The surface that this antibody Fv covers on the YlxR domain-containing protein from the Terrabacteria group is rich in charged side chains. It runs from the lysine-rich N-terminus across a short strand and a helical turn to neighbouring loops and the C-terminal helix.

Target sequence: MARKKKIPVRTCLGCQEKQSKRELVRIVRTPESEIKLDPTGKANGRGTYVCPSEDCLEKALKKDKLKKALNTGVSEEEKEKIRTEWDQFQK

Starting binder: VH: QVQLQQSGPRLVRPSQTLSLTCAISGDSITNTALAWSWIRQSPSRGLEWLGRTYYYERWSNDYAVSVKSRITVNPDTSRNQFTLQLNSVTPEDTALYYCARMGLLPPSPKKEYWGQGTLVTVSS VL: QSALTQPASVSGSPGQSITISCTGTSSDIGGYFYVTWYQQHPDKAPKVLLYYNNKRASGVSSRFSGSKSGNTASLTISGLQAEDQADYHCSSYNVDDELVFGGGTKLTVL

Here is the predicted structure of the unmutated complex.
Amino acid sequence: MARKKKIPVRTCLGCQEKQSKRELVRIVRTPESEIKLDPTGKANGRGTYVCPSEDCLEKALKKDKLKKALNTGVSEEEKEKIRTEWDQFQK
Amino acid sequence: QVQLQQSGPRLVRPSQTLSLTCAISGDSITNTALAWSWIRQSPSRGLEWLGRTYYYERWSNDYAVSVKSRITVNPDTSRNQFTLQLNSVTPEDTALYYCARMGLLPPSPKKEYWGQGTLVTVSS
Amino acid sequence: QSALTQPASVSGSPGQSITISCTGTSSDIGGYFYVTWYQQHPDKAPKVLLYYNNKRASGVSSRFSGSKSGNTASLTISGLQAEDQADYHCSSYNVDDELVFGGGTKLTVL
Repeated sequence: MARKKKIPVRTCLGCQEKQSKRELVRIVRTPESEIKLDPTGKANGRGTYVCPSEDCLEKALKKDKLKKALNTGVSEEEKEKIRTEWDQFQK
Repeated sequence: QVQLQQSGPRLVRPSQTLSLTCAISGDSITNTALAWSWIRQSPSRGLEWLGRTYYYERWSNDYAVSVKSRITVNPDTSRNQFTLQLNSVTPEDTALYYCARMGLLPPSPKKEYWGQGTLVTVSS
Repeated sequence: QSALTQPASVSGSPGQSITISCTGTSSDIGGYFYVTWYQQHPDKAPKVLLYYNNKRASGVSSRFSGSKSGNTASLTISGLQAEDQADYHCSSYNVDDELVFGGGTKLTVL
């Protein structure tokens, strides 16, 4: 009998609730230091996760949350790029 | 408008291969945010997801465990379509088969479109 | 058997409210998974009604609402109308990354 798999669970950076990794949107810092959405979950780099809701995105973009999660500074221009990508991805 | 148009035989004999095609208009099969999926529906089992193909740097497939040994889903980028092959069919594979476009990760039901359905009967 | 359990049928009169349940194991529909609800009219493909447990798809009436507690999700339809007569299916991506469905519920509007 196969062992029961562990669910790959991550915490939403916005609301701090735990969720299956596949139900979350990944934000990644690539080795080239680009900060972007990762719609496949396969991009190289350090990542953090956000529930697929506008409320959780805005919470994740507040204060130093992305800076701490990605271990890099995140400018307001980069945050706005993430918002634009989010809107495109949700359309 | 995104549309998925299905085609293929409606009668297949036991032990043979069921083959269906889903032609895509209004979108590209290489869209990396999307998965191209097959689902079937029968009175005894209801809706049953069979598998998907998707593109990220290369083509990948995920298949339901129940059919994994018999199923292949192939993209055809030149015709902007994808196919289902289900080998070694039995009468229990009789069902209404759908193709669908679905969000890849996270799943995005807003991007979901279904084909018209093809009833396939497996019978001697 | 379907991975998720729904009642086979429910009925209600116009103007009433009804609730359809969807229950499974923690591996299929536990606290870490989002539920999608589909509406399917005869001879039509299913259409997404609710997703992320309780978010309405575009154009879906506020009469449709959803909730989830533990391993059970619920779809509630208030103010029943004749056009609500359809089949309703729940679904979830499970621990093995497979999309699993309920057996479906036939709603009859009396």

Binder residues carry H: for the heavy chain or L: for the light chain, and target residues have no prefix. Numbering is sequential along each chain, not by an antibody scheme. All structures and binding changes are computed, not measured. Each round is compared with the baseline, the best design so far.

In round 1, H:Pro106 to Glu with L:Val95 to Glu is expected to weaken binding greatly. In the baseline, the CDR-H3 proline rests against Glu23, Val25, Pro52 and Phe89, and the CDR-L3 valine against Lys5 and Ile7. The variant cannot be placed reliably on the target. Carboxylates may suit these partly nonpolar sites poorly, and neither is kept.

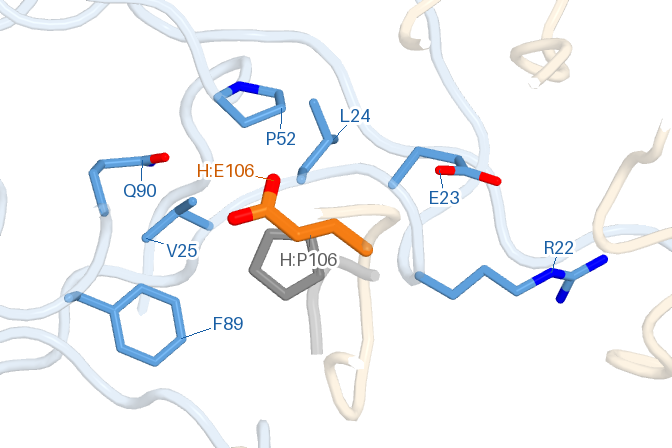
H:Pro106 to Glu, overlaid on the earlier pose near Glu23, Val25, Pro52 and Phe89, with the old side chain gray, the new one orange and target residues blue. These views use one predicted model apiece and draw its polar contacts as dashes; the description keeps to bonds found in a majority of the models.

After round 2's H:Pro106 to Met, H:Lys110 to Thr and L:Asp97 to Ala, predicted affinity is lower. H:Lys110 has no steady contact to lose, but alanine cannot make the salt bridge from L:Asp97 to Arg22. That loss or the missing proline ring may be responsible, though the new binding geometry is uncertain. The baseline stands.

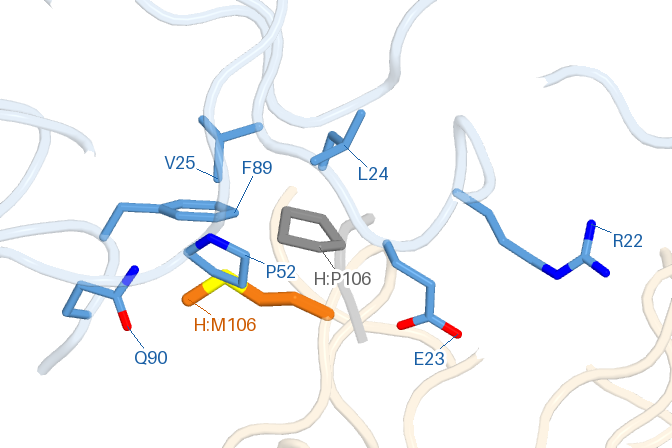
H:Pro106 to Met, overlaid on the earlier pose near Glu23, Val25, Pro52 and Phe89.

In round 3, L:Phe33 to Leu with L:Asp97 to Asn is predicted to leave the binder less able to bind. Leucine removes a CDR-L1 ring that lies against Ile7 and Ser20, while asparagine removes the charge paired with Arg22. No dependable pose emerges to show which matters more, and both are discarded.

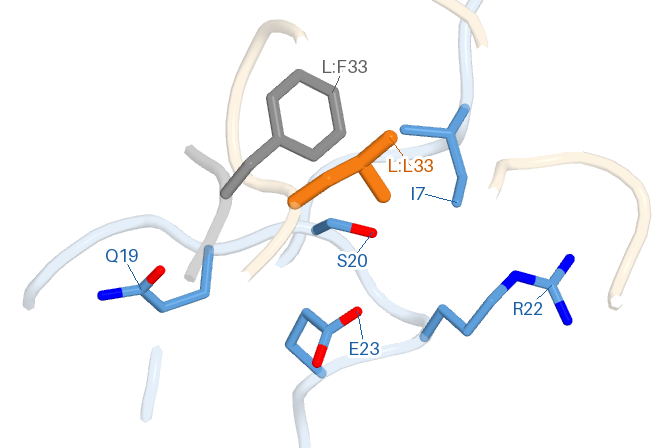
L:Phe33 to Leu, near Ile7, Ser20 and Arg22.

For round 4's H:Thr32 to Ser, L:Phe33 to Pro and L:Tyr93 to Asp, computed affinity is below the baseline's. H:Thr32 makes no lasting contact, so the likelier cause lies in the light chain, which loses one ring from Ile7 and Ser20 and another from Arg22. The variant's placement is unresolved, and it is dropped.

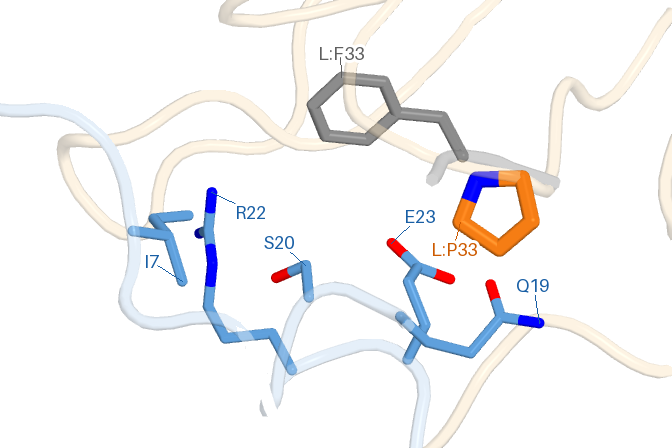
L:Phe33 to Pro, near Ile7, Ser20 and Arg22.

Set against the baseline, round 5's H:Lys111 to Leu, L:Tyr34 to Phe and L:Tyr93 to Asp give worse predicted binding. Beforehand, H:Lys111 hydrogen-bonds to the Phe89 backbone, L:Tyr34 lies against Gln19 and Glu23, and L:Tyr93 meets Arg22. Without a trustworthy model of the new complex, the loss cannot be traced to one site. Nothing carries forward.

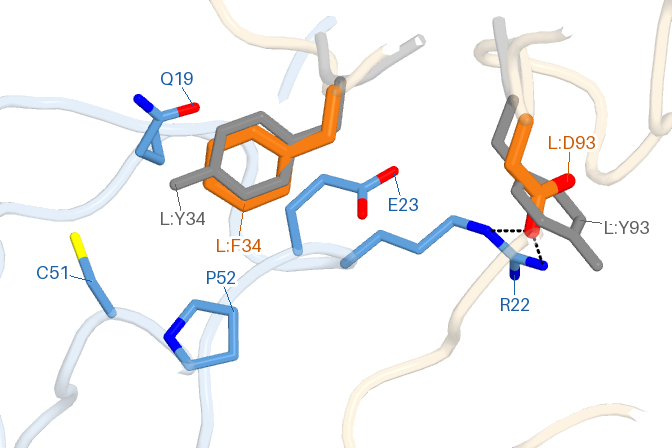
L:Tyr34 to Phe and L:Tyr93 to Asp, near Gln19, Arg22, Glu23 and Pro52.

With H:Thr32 to Ser and L:Gly31 to Pro, the round 6 variant is predicted to gain affinity. Neither position touches the target consistently before or after, so contacts do not explain the gain. Proline might restrain CDR-L1 just ahead of its contacting residues. Both substitutions enter the baseline.

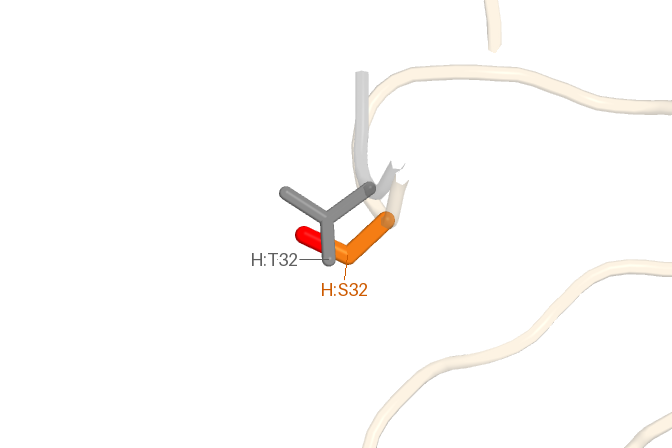
H:Thr32 to Ser, with no target residue close enough to be drawn.

In round 7, L:Pro31 to Met, L:Tyr32 to Leu and L:Tyr93 to Glu are expected to weaken binding sharply. L:Tyr32 spreads across Val9, Lys18, Gln19 and Ser20 and shares a main-chain hydrogen bond with Ser20. Leucine probably cannot cover that patch, but the new proline and the ring beside Arg22 disappear too. The variant has no reliable pose and is set aside.

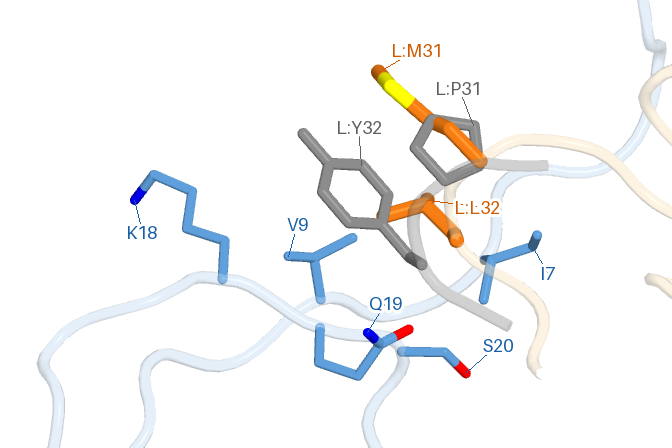
L:Tyr32 to Leu and L:Pro31 to Met, near Ile7, Val9, Lys18, Gln19 and Ser20.

After round 8's H:Tyr54 to Ala, L:Tyr34 to Phe and L:Tyr52 to Ile, modelled affinity is about the same. Alanine gives up a hydrogen bond to Lys42. L:Phe34 retains the contacts with Gln19 and Glu23 and adds Pro52, which L:Ile52 also touches, as its predecessor did. These tyrosines seem replaceable, although gains and losses could be cancelling. The baseline is unchanged.

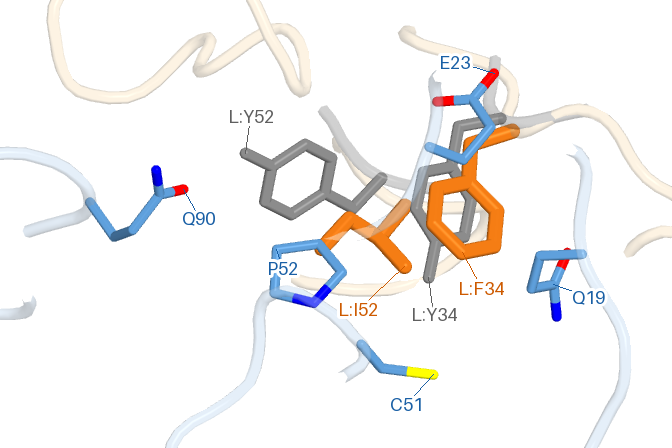
L:Tyr34 to Phe and L:Tyr52 to Ile, near Gln19, Glu23 and Pro52.

In round 9, H:Lys111 to Leu with L:Tyr93 to Asp is computed to leave the binder less able to bind. Leucine loses the lysine's hydrogen bond and packing with Phe89. L:Asp93 forms a salt bridge with Arg22 and the heavy chain adds hydrogen bonds to Glu23 and Leu37, but L:Tyr34 leaves Gln19 and L:Val95 leaves Ile7. The new polar contacts apparently fail to repay the losses, and the pair is rejected.

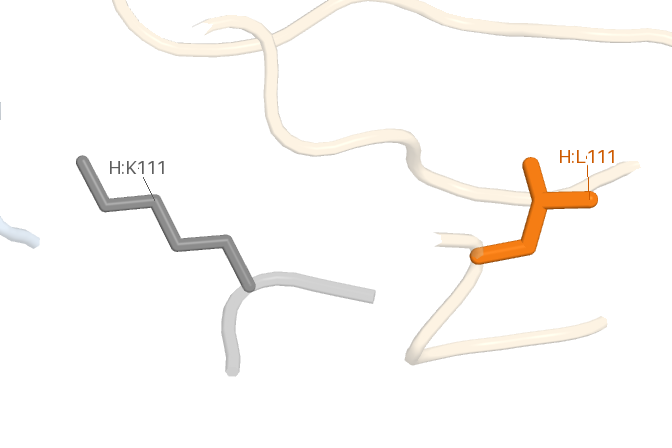
H:Lys111 to Leu, with the old binder overlaid on the new pose and no target residue near enough to draw.

For round 10's H:Ser60 to Asp and L:Tyr34 to Thr, predicted affinity is above the baseline's. Where serine had no steady partner, H:Asp60 in CDR-H2 forms a salt bridge with Lys42. The smaller L:Thr34 gives up Gln19 but keeps its packing and backbone hydrogen bond with Glu23, and adds a side-chain hydrogen bond to it. H:Tyr56 also picks up Leu37 and Phe89. Either new polar pairing could contribute, and both substitutions are kept.

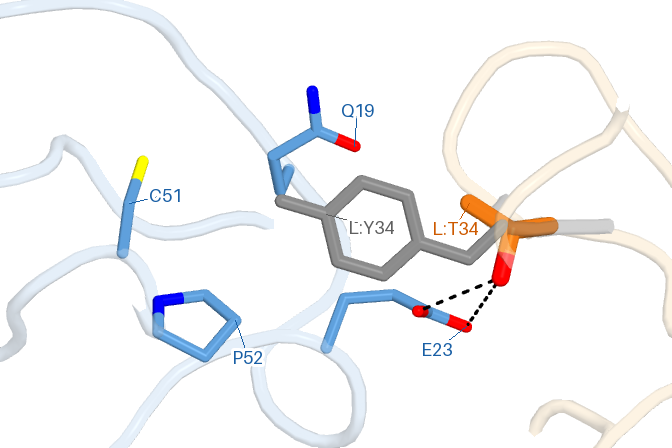
L:Tyr34 to Thr, near Gln19, Glu23 and Pro52.

Compared with this baseline, round 11's L:Thr34 to Tyr and L:Tyr93 to Asp give far worse computed binding. Restoring tyrosine removes the side-chain hydrogen bond to Glu23. This time L:Asp93 makes no salt bridge with Arg22 and only grazes Glu23, a like charge. Both changes plausibly hurt, and neither is retained.

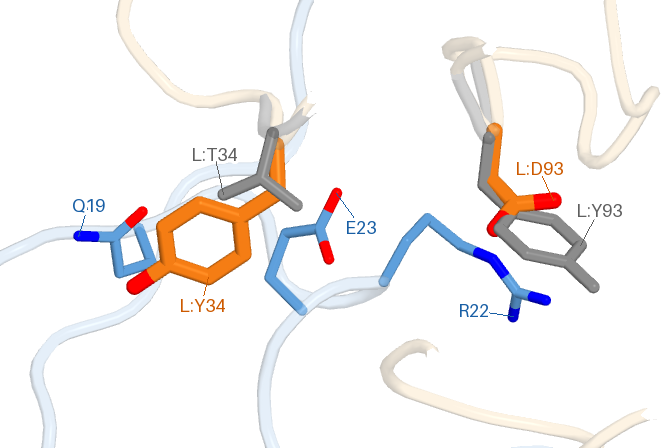
L:Thr34 to Tyr and L:Tyr93 to Asp, near Gln19, Arg22 and Glu23.

With L:Phe33 to Pro and L:Tyr93 to Asp, the round 12 variant is predicted to lose much affinity. As in round 4, the rings against Ile7, Ser20 and Arg22 are removed and no convincing pose is found. Proline may also distort CDR-L1. The intervening gains do not rescue this pair, so the baseline holds.

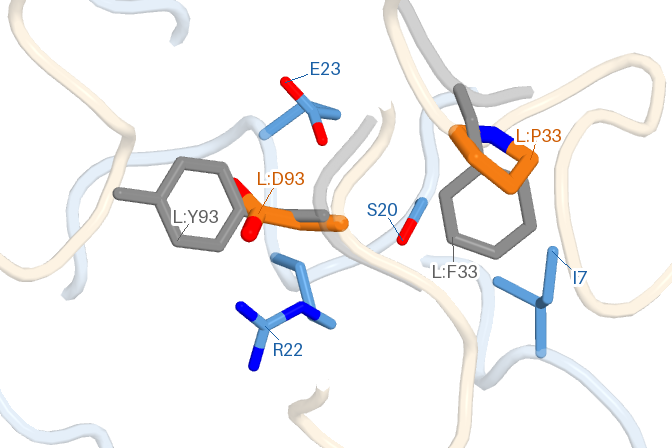
L:Phe33 to Pro and L:Tyr93 to Asp, near Ile7, Ser20, Arg22 and Glu23.

In round 13, H:Asn61 to Glu with L:Tyr32 to His is expected to weaken binding. Glutamate loses a marginal contact with Lys42. Histidine keeps the main-chain bond to Ser20 and adds a hydrogen bond to the Lys18 backbone, but its smaller ring no longer packs against Ser20. The binder also shifts, rearranging heavy-chain contacts, so the cost may be spread across the interface. Both substitutions are dropped.

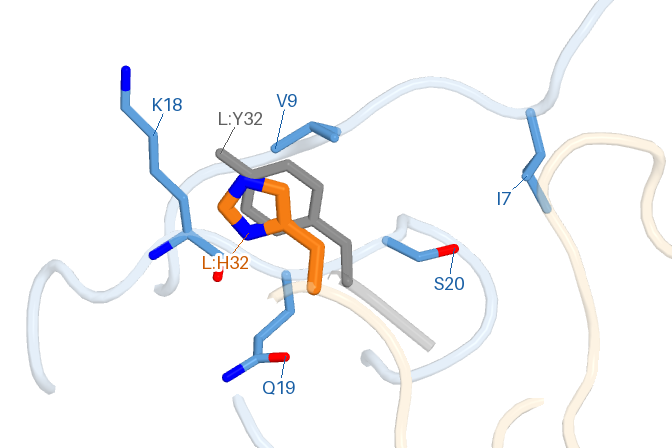
L:Tyr32 to His, near Val9, Lys18, Gln19 and Ser20.

After round 14's H:Ala33 to Trp, H:Pro106 to Trp and L:Ser26 to Met, predicted affinity is lower. H:Trp33 extends beyond Gln88 and Phe89 to Leu37, Pro39 and Glu85. Where the proline now only brushes the target, H:Trp106 bonds to the Arg22 backbone and covers Glu23, Leu24, Val25, Pro52 and Phe89. L:Met26 settles against Ile7. However, H:Tyr56 loses Phe89 and H:Leu105 loses Val25, suggesting that the added bulk displaces useful packing. The baseline stays.

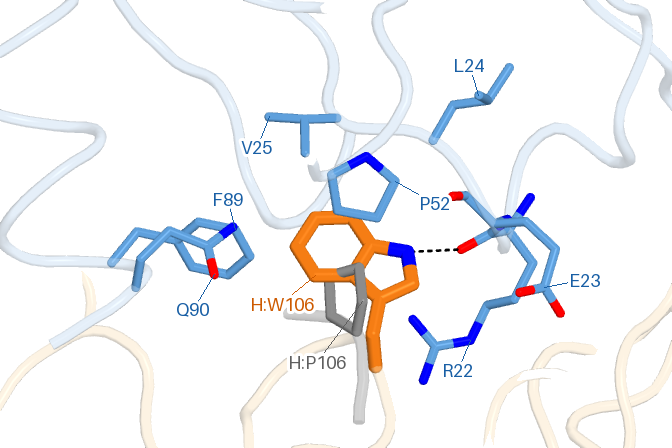
H:Pro106 to Trp, near Arg22, Glu23, Leu24, Val25, Pro52 and Phe89.

In round 15, H:Tyr54 to His, L:Tyr32 to Phe and L:Tyr93 to Pro are predicted to leave the binder far less able to bind. Histidine stays against Thr40 but loses the hydrogen bond to Lys42, a loss tolerated in round 8. Phenylalanine preserves the packing at its site but loses a backbone hydrogen bond to Ser20. Proline abandons Arg22 and may reshape CDR-L3. These effects cannot be separated, and none of the substitutions is kept.

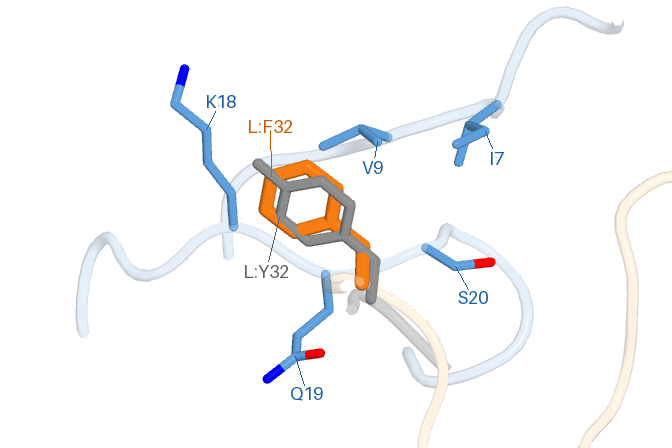
L:Tyr32 to Phe, near Val9, Lys18, Gln19 and Ser20.

For round 16's L:Phe33 to Tyr, L:Tyr93 to Arg and L:Glu98 to Asp, computed affinity is higher than the baseline's. Local contacts do not explain this: L:Tyr33 keeps Ser20 but loses Ile7, L:Arg93 scarcely reaches Arg22, and neither acid at L:98 engages the target. The benefit may be indirect. CDR-H3 gains contacts with Glu23, Gln88 and Gln90, although H:Lys111 releases Lys91, and H:Arg52 no longer sits close to the like charge of Arg22. All three substitutions join the baseline.

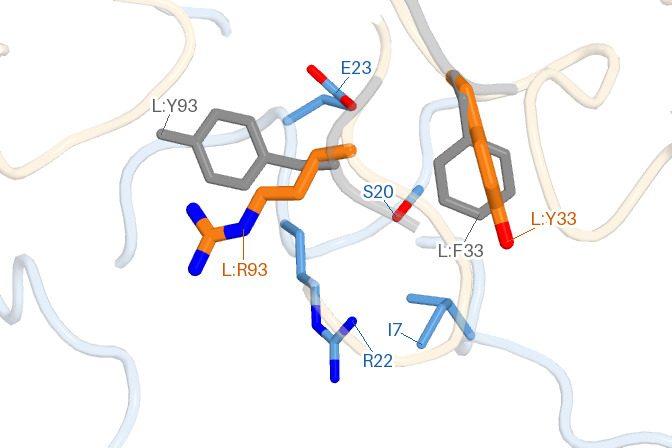
L:Phe33 to Tyr and L:Tyr93 to Arg, near Ile7, Ser20, Arg22 and Glu23.

Against that baseline, round 17's L:Tyr33 to Lys and L:Tyr52 to Leu give far worse predicted binding. Leucine still meets Pro52, as isoleucine did in round 8. Lysine exchanges the ring's packing against Ser20 for glancing contacts with Ile7, Ser20 and Glu23, making it the likelier cause. The pair is discarded.

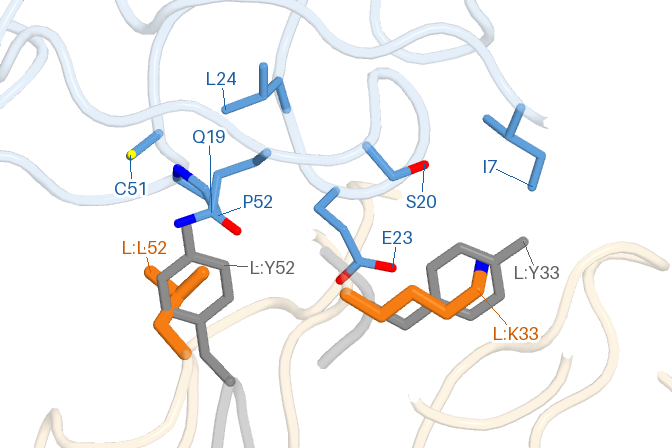
L:Tyr52 to Leu and L:Tyr33 to Lys, near Ile7, Ser20, Glu23 and Pro52.

With L:Tyr32 to Lys and L:Tyr33 to Leu, the round 18 variant is expected to suffer a large loss of affinity. Lysine holds on to Ser20 but loses Val9, Lys18 and Gln19, while leucine only skims Ile7, Arg22 and Glu23. The heavy chain gains a salt bridge from H:Asp62 to Lys42 but sheds several packing contacts. These side chains seem to be poor replacements for two flat rings, and the baseline is retained.

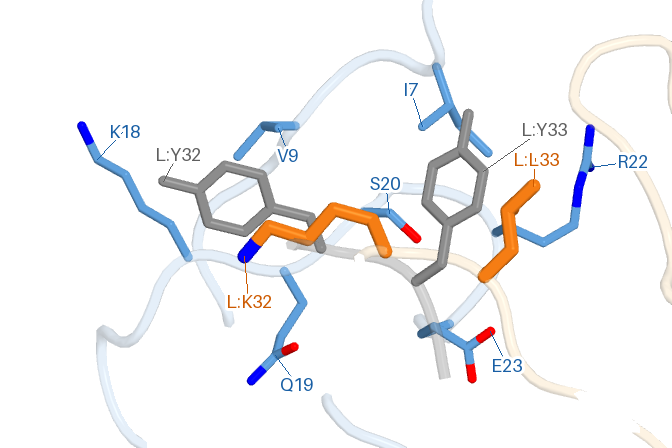
L:Tyr32 to Lys and L:Tyr33 to Leu, near Ile7, Val9, Lys18, Gln19 and Ser20.

The best design is therefore that of round 16, which has a confidently modelled interface and is predicted to bind far better than the start. It carries H:Thr32 to Ser, H:Ser60 to Asp, L:Gly31 to Pro, L:Phe33 to Tyr, L:Tyr34 to Thr, L:Tyr93 to Arg and L:Glu98 to Asp.

Final binder: VH: QVQLQQSGPRLVRPSQTLSLTCAISGDSITNSALAWSWIRQSPSRGLEWLGRTYYYERWDNDYAVSVKSRITVNPDTSRNQFTLQLNSVTPEDTALYYCARMGLLPPSPKKEYWGQGTLVTVSS VL: QSALTQPASVSGSPGQSITISCTGTSSDIGPYYTVTWYQQHPDKAPKVLLYYNNKRASGVSSRFSGSKSGNTASLTISGLQAEDQADYHCSSRNVDDDLVFGGGTKLTVL

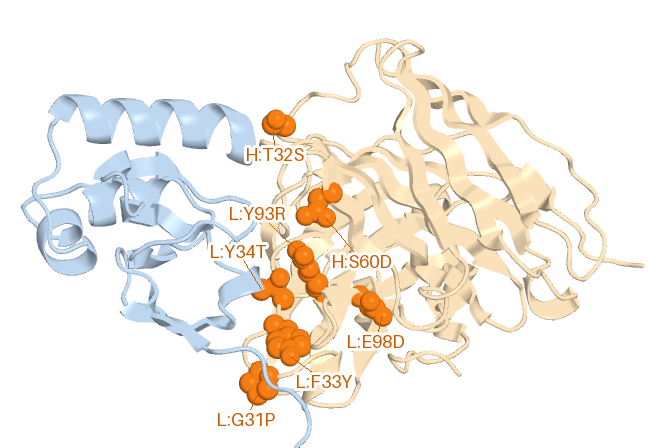
The final complex, with the target pale blue, the binder pale orange and side chains that differ from the start as orange spheres.

Because every round changes several residues, preferences at single positions remain inferences. In CDR-L1, the predictions favor tyrosine at L:32 across Val9 and the Lys18 to Ser20 strand, an aromatic ring at L:33 against Ser20, and a small hydroxyl side chain at L:34 to bond with Glu23. They favor acids facing the target's basic residues: L:Asp97 with Arg22, H:Asp60 with Lys42 and the unvaried H:Glu57 with Lys36. Further packing comes from L:Val95 on the N-terminal segment and from H:Ala33, H:Tyr56 and H:Leu105 around Phe89, while H:Lys110 bonds to the C-terminal backbone. Prolines at L:31 and H:106 may help by shaping their loops, and H:54 and L:52 appear more tolerant of change.

The predictions disfavor removing the rings at L:32 and L:33, neutralizing L:Asp97, replacing H:Pro106 and crowding the Phe89 region with tryptophans. Every variant with an acid or proline at L:93 also fares worse, whereas arginine there accompanies a predicted gain despite the nearby Arg22. On this basic surface, the predictions favor negative charge only at particular positions.